# A minibinder for the HigA antidote protein

A tyrosine on a helix of the target, flanked in sequence by a glutamine and an arginine, lies at the centre of this binding site. The target is a bacterial HigA family addiction module antidote protein, and its partner is a 72-residue minibinder. All structures and effects on binding described here come from computation, not experiment.

Target sequence: MTTEQLTSIHPGEILLEDFIKQLGVSQYRLCKDISVQPRRINQIVRGERSITAETALRLSRYFGTSDRSWLNLNSL

Starting binder: MSIERRLAREMREQARRYLAGEIDAATFLRASEEIMDRFLELVDPDDPEYERRFAVMERTHDRVERLIEARQ

Structure prediction before any mutation:
């Protein structure tokens, strides 16, 4: 077991696995509903882009999570 | 044939099924959204042609929405 396996959790992985897939939401429909470019969300879920404060707020409103939930994942 | 042209063809097949009464509007819309999701999975966001390729998909999906609206 390596430290990277225990502590390297990308916010995009949480978004994809625990919210989009778990709730059965279309990734494309999510992007349209929160007015974020599909390319940006795609980069986020692939771990290639971090979640900005603006995107975090829109995700929190969409999923009904706290305002800071997505930004706090960046600190892990 | 490009990924976006193949997926657009699939979307048009779902339109044929909808017009034939084989699937309802909700099923047609979900199928179109799933095809859009497949584009996002298959095409690298760093592709220099990404925006042009995605525009093919989005234009096709917009036609899905308009077709459903026209029949309501």
């Amino acid at each position: 077991m390596t430290t990277e396996q225990l502590t390297s959790i990308h916010p995009g992985e949480i978004l994809l696995e625990d919210f989009i897939k778990q709730l059965g939401v279309s990734q494309y429909r999510l992007c349209k509903d929160i007015s974020v470019q599909p390319r940006r969300i795609n980069q986020i879920v692939r771990g290639e882009r971090s979640i900005t404060a603006e995107t975090a707020l829109r995700l929190s409103r969409y999923f009904g999570t706290s305002d800071r939930s997505w930004l706090n994942l960046n600190s892990l | 044939m490009s990924i976006e042209r193949r997926l657009a063809r699939e979307m048009r097949e779902q339109a044929r099924r909808y017009l034939a009464g084989e699937i309802d509007a909700a099923t047609f819309l979900r199928a179109s959204e799933e095809i859009m999701d497949r584009f996002l999975e298959l095409v690298d966001p760093d592709d220099p042609e990404y925006e042009r390729r995605f525009a093919v998909m989005e234009r096709t999906h917009d036609r899905v929405e308009r077709l459903i609206e026209a029949r309501q």

The binder's second and third helices surround that tyrosine, target Tyr28, while the loop between them meets target Arg39, Asn42, Gln43 and Arg46. Each variant is made from the baseline, the best design so far, and compared with it.

## p.Glu33Asn

Binder Glu33, in helix 2, lies against target Arg29 and forms a salt bridge with it. With asparagine here, the variant ranks level with the baseline and is not adopted. Asn33 keeps the packing without the charge pair, which suggests that the bridge is dispensable.

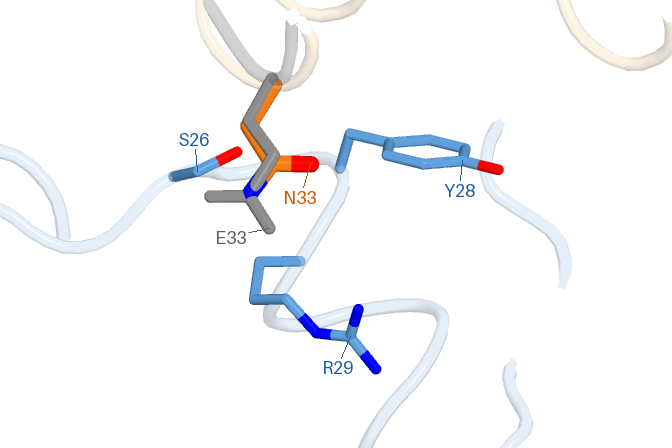
The p.Glu33Asn site, with the old side chain gray, the new one orange, and target Ser26, Tyr28 and Arg29 blue. Throughout, dashed lines are the polar contacts of just the one model drawn; the text follows the consensus of the predictions, so the two can differ.

## p.Met36Glu + p.Leu40Ala

In binder helix 2, Met36 and Leu40 both rest on target Tyr28; Leu40 also touches target Gln27 and hydrogen-bonds through its backbone to Asn42. The pair scores far below the baseline. No reliable binding arrangement emerges. Adding a charge and shortening a hydrophobic side chain probably strips the ring of its cover, although the two effects cannot be separated.

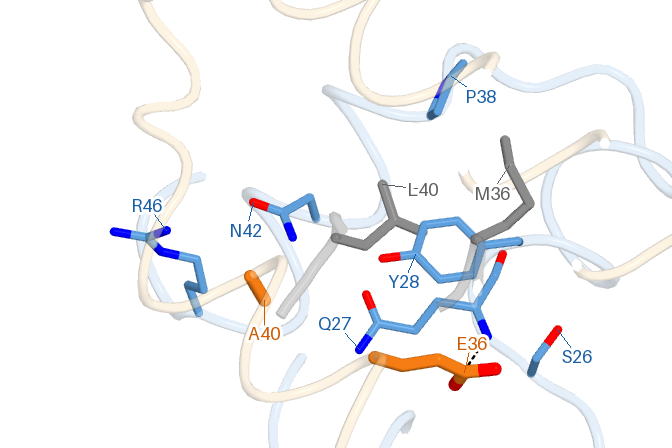
The p.Met36Glu + p.Leu40Ala sites with target Ser26, Gln27, Tyr28, Pro38, Asn42 and Arg46.

## p.Met36Leu + p.Glu41Gln

Binder Met36 contacts target Tyr28, and Glu41, further along helix 2, makes a backbone hydrogen bond to target Arg46. This variant ranks worse. Both interactions survive, so the contacts leave the decline unexplained; branched leucine may fit the ring less closely than flexible methionine.

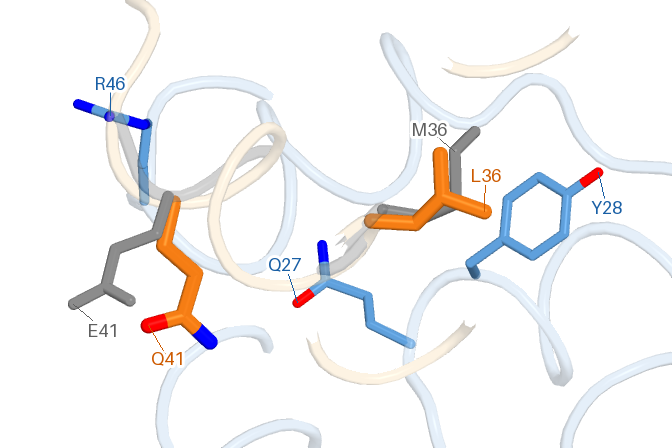
The p.Met36Leu + p.Glu41Gln sites with target Gln27, Tyr28 and Arg46.

## p.Glu33Lys

Lysine reverses the charge of binder Glu33, the salt-bridge partner of target Arg29. The result ranks far worse, and the binder's placement becomes uncertain. Since neutral asparagine is tolerated, repulsion from the arginine is a likelier cause than loss of the bridge.

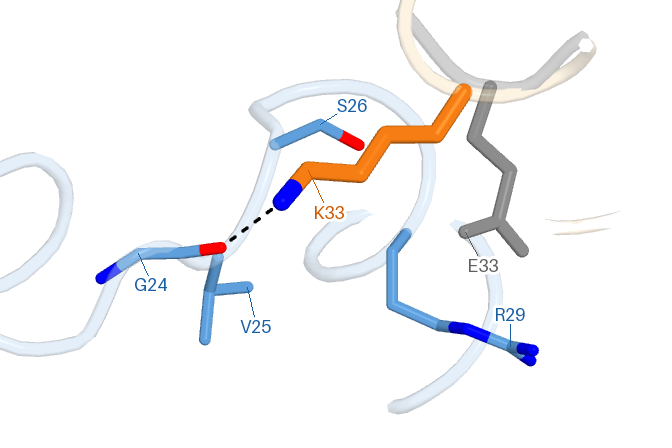
The p.Glu33Lys site with target Gly24, Val25, Ser26 and Arg29.

## p.Glu41Arg

Binder Glu41, whose backbone bonds to target Arg46, becomes arginine. The variant scores about the same, and the baseline stands. The bond persists, and the backbone of binder Val43 gains one to target Asn42. A contact made through the main chain plausibly depends little on side-chain charge.

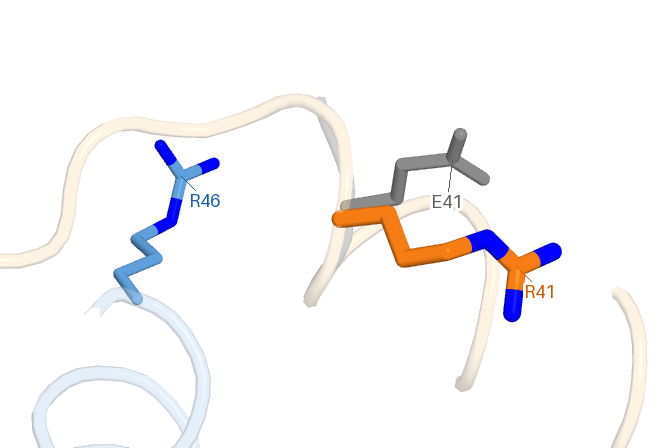
The p.Glu41Arg site beside target Arg46.

## p.Met36Phe + p.Tyr50Lys

Binder Met36 leans on target Tyr28, and binder Tyr50, in helix 3, on target Arg39. Together the substitutions score below the baseline. Phe36 reaches target Tyr28 and Pro38, while Lys50 trades Arg39 for a salt bridge with target Glu48. Binder Asp37 also loses its packing against target Gln27. The new contacts may come at the expense of overall fit, but neither substitution can be singled out.

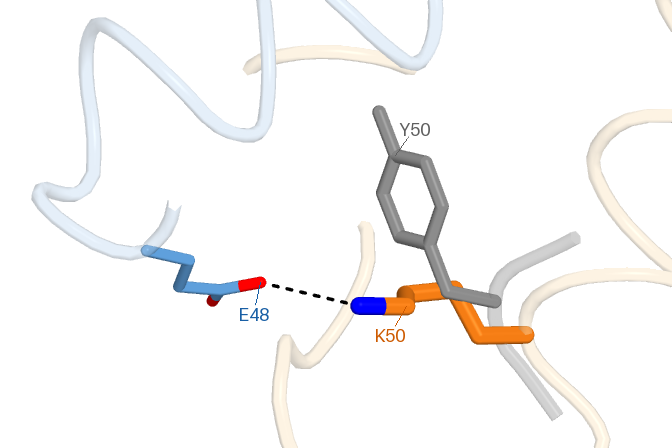
The p.Tyr50Lys site and target Glu48, with the old binder overlaid on the new pose.

## p.Glu33Asp + p.Glu34Ala

Binder Glu33 pairs with target Arg29, whereas its helix 2 neighbour Glu34 has no lasting contact with the target. This combination ranks better and becomes the baseline. Asp33 retains both packing and salt bridge, and binder Leu40 adds a backbone hydrogen bond to target Arg46. The shorter acid may restrain the charge pair, or alanine may steady the helix; either could account for the gain.

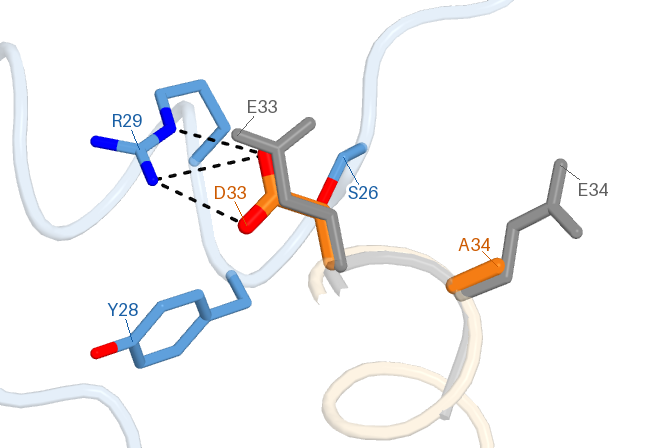
The p.Glu33Asp + p.Glu34Ala sites with target Ser26, Tyr28 and Arg29.

## p.Tyr50Gln

Glutamine replaces binder Tyr50, which lies against target Arg39. The variant scores above the baseline and is carried forward. Gln50 only grazes that arginine, but binder Glu51 now meets it, Leu40 settles against target Asn42, and the Val43 backbone bonds to target Arg46. Backbone bonds from binder Glu41 and Pro45 disappear, as does the close approach of binder Asp44 to the like-charged target Glu48. The smaller side chain seems to let its neighbours seat more favourably.

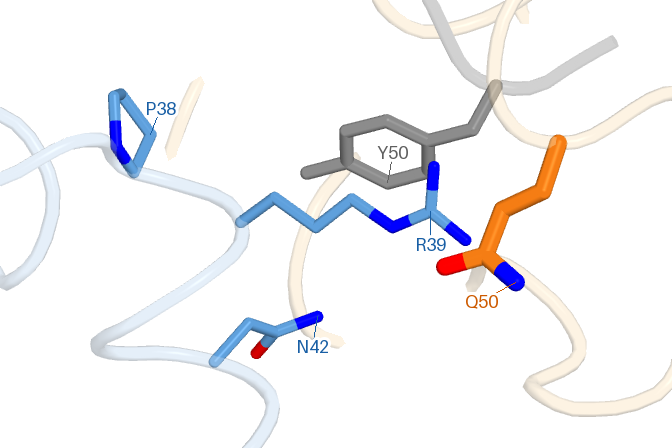
The p.Tyr50Gln site with target Pro38, Arg39 and Asn42.

## p.Pro45Leu

Pro45, in the binder's connecting loop, rests against target Arg46. Leucine here ranks far worse. It contacts target Arg39 and Asn42 instead, while binder Glu51 and Phe54 lose their packing against Arg39 and binder Asp44 again approaches target Glu48. Proline's constrained backbone probably holds a loop shape that leucine cannot maintain.

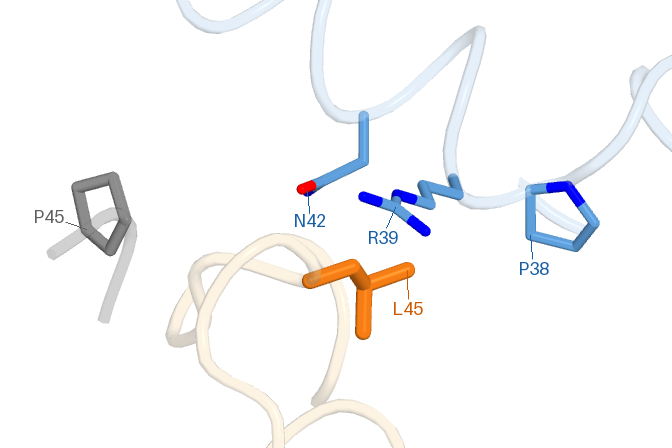
The p.Pro45Leu site with target Pro38, Arg39 and Asn42, the old binder superimposed on the new pose.

## p.Phe54Leu

Binder Phe54, in helix 3, touches target Pro38 and Arg39 in the current baseline. The leucine variant scores above that design and replaces it. Leu54 sits against target Tyr28 and Pro38. Binder Asp33 gains contact with target Ser26, and binder Pro45 with target Gln43, although a salt bridge from binder Glu65 to target Arg29 is among the contacts lost. A compact aliphatic group may suit the space between tyrosine and proline better than a phenyl ring.

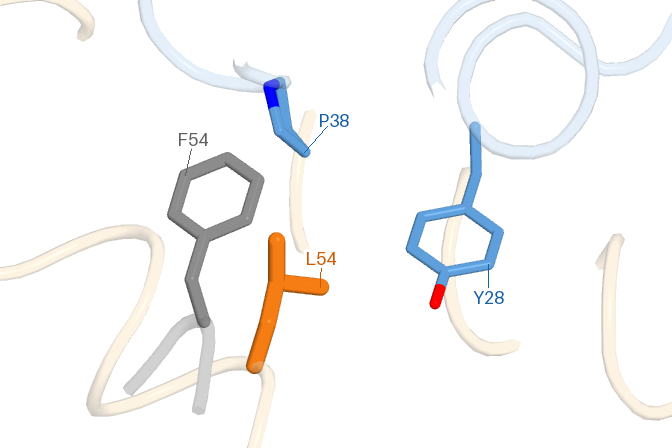
The p.Phe54Leu site with target Tyr28 and Pro38, the old binder overlaid on the new pose.

## p.Pro45Leu alongside Leu54

Binder Pro45 now contacts target Gln43, Arg46 and Glu48, with a backbone hydrogen bond to Gln43. In this setting, leucine scores far below the baseline. It moves to target Pro38, Arg39 and Asn42, and binder Leu40 loses its bond to target Arg46. A new salt bridge from binder Asp46 to target Arg39 does not compensate, strengthening the inference that proline organises the loop.

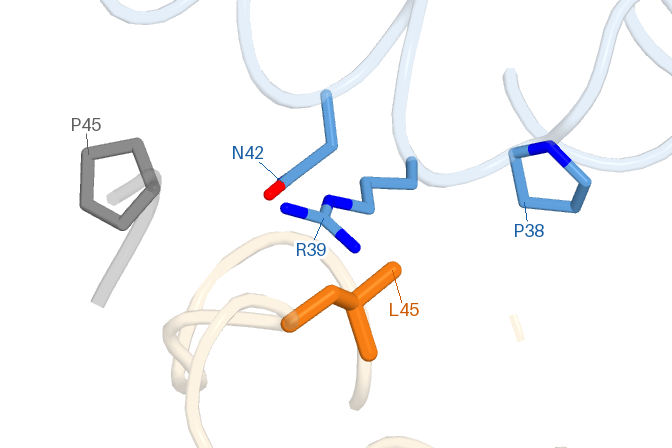
The p.Pro45Leu site near target Pro38, Arg39 and Asn42, with the old binder aligned to the new pose.

## p.Gln50Tyr

Binder Gln50 now lies against target Arg39 and hydrogen-bonds to Asn42. Restoring tyrosine ranks worse, so glutamine stays. Tyr50 makes the same contacts, but binder Leu40 loses its packing against target Asn42, Val43 loses its bond to target Arg46, and Asp44 nears target Glu48. These shifts partly mirror those of p.Tyr50Gln, suggesting that this position acts through its surroundings.

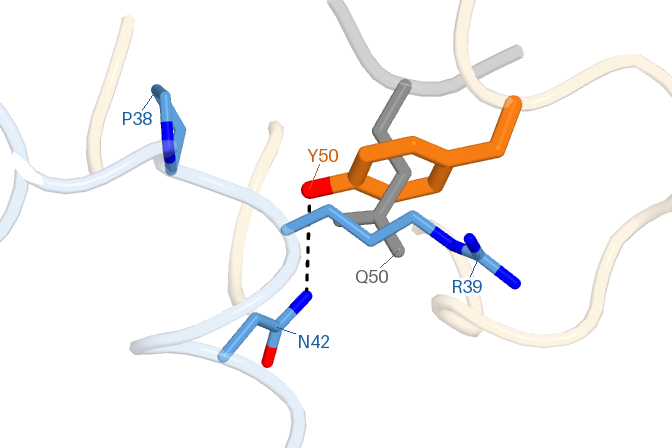
The p.Gln50Tyr site with target Pro38, Arg39 and Asn42.

## p.Glu41His + p.Glu51Lys

Binder Glu41 makes only glancing contact with target Arg46, while Glu51, in helix 3, touches target Pro38 and hydrogen-bonds to the backbone of Arg39. The variant ranks far worse, with no dependable model of the complex. Lysine cannot accept that hydrogen bond and brings positive charge near an arginine. Given the tolerance of p.Glu41Arg, Lys51 is the likelier cause, though it is not tested alone.

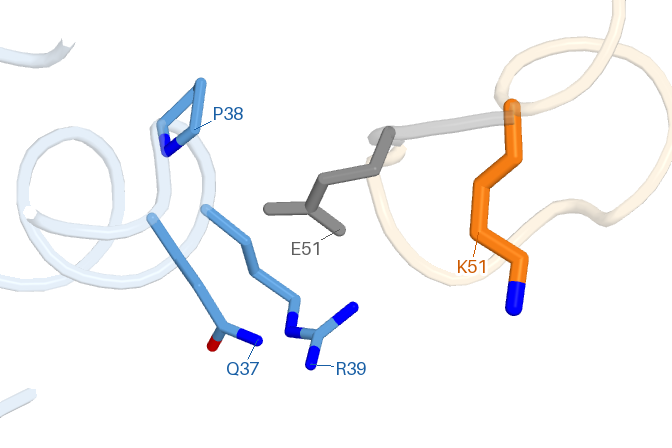
The p.Glu51Lys site with target Gln37, Pro38 and Arg39, the variant overlaid on the earlier design's pose.

## p.His61Glu

Binder His61, in helix 3, just brushes target Arg29. Glutamate here scores far below the baseline. Locally it looks attractive: Glu61 packs against and hydrogen-bonds to target Tyr28, and forms a salt bridge with Arg29. However, binder Pro45 loses contact with target Gln43 and Glu48. The new attraction may tilt the binder away from its loop contacts.

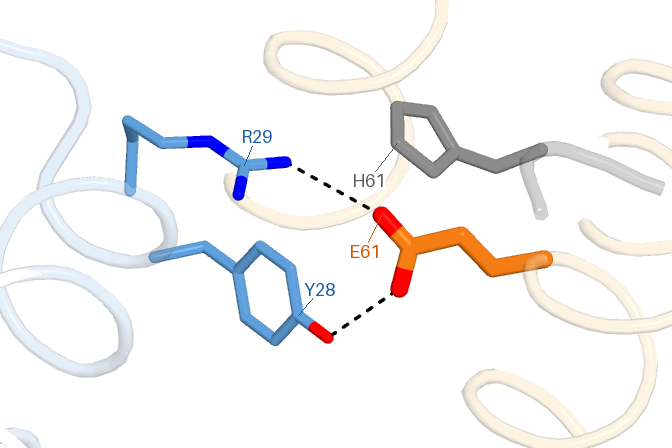
The p.His61Glu site with target Tyr28 and Arg29.

## p.Pro48Glu + p.Glu58Met

Binder loop residue Pro48 scarcely reaches target Arg39. Glu58, in helix 3, lies against target Tyr28, hydrogen-bonds to it and pairs with target Lys32. The double substitution ranks far worse and yields no trustworthy placement. Methionine cannot replace the carboxylate's polar interactions, but removing proline may also loosen the loop.

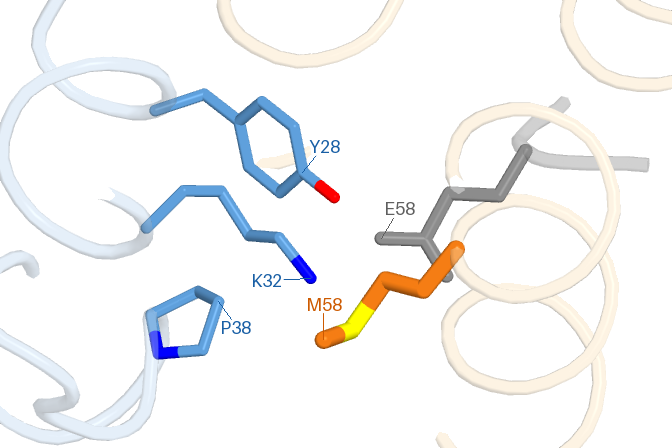
The p.Glu58Met site with target Tyr28, Lys32 and Pro38.

## p.Met36Ile

Isoleucine replaces binder Met36, which rests on target Tyr28. This substitution alone scores far below the baseline, leaving the binding geometry unresolved. Both residues are hydrophobic, so shape probably matters: isoleucine branches close to the backbone and has less reach. The other variants at this position agree, although each carries a second substitution.

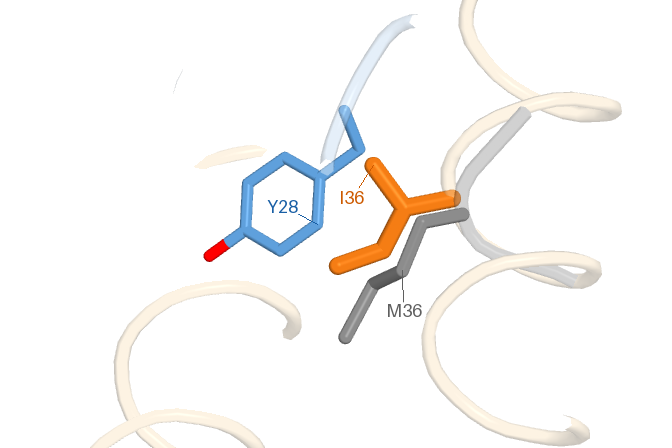
The p.Met36Ile site beside target Tyr28.

## The resulting design

The best design carries p.Glu33Asp + p.Glu34Ala + p.Tyr50Gln + p.Phe54Leu. It ranks far better than the starting binder, and its interface is predicted with confidence.

Final binder: MSIERRLAREMREQARRYLAGEIDAATFLRASDAIMDRFLELVDPDDPEQERRLAVMERTHDRVERLIEARQ

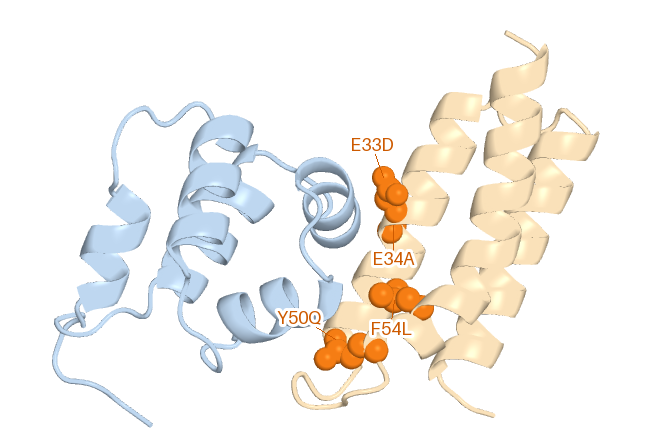
The whole final complex, with the target pale blue, the binder pale orange and the side chains that differ from the start as orange spheres.

## What this target wants from a binder

The predictions favour a closely fitted surround for target Tyr28: flexible methionine at binder position 36, leucines at 40 and 54, and a glutamate at 58 that also reaches target Lys32. Binder Asp37, never varied, hydrogen-bonds to target Ser26 and the backbone of Gln27 and Tyr28. Near target Arg29, binder position 33 accepts an acid or a neutral amide, with aspartate preferred when accompanied by Ala34.

Along the target stretch from Pro38 to Arg46, the favoured binder residues are a rigid proline at 45, glutamine over tyrosine at 50, and a hydrogen-bond-accepting glutamate at 51. The evidence for positions 40, 51 and 58 comes only from paired substitutions.

The predictions argue against positive charge at binder position 33 and probably 51, isoleucine at 36, leucine at 45 and glutamate at 61. An added salt bridge does not ensure stronger predicted binding, which appears to depend on the helices and the loop fitting the target together.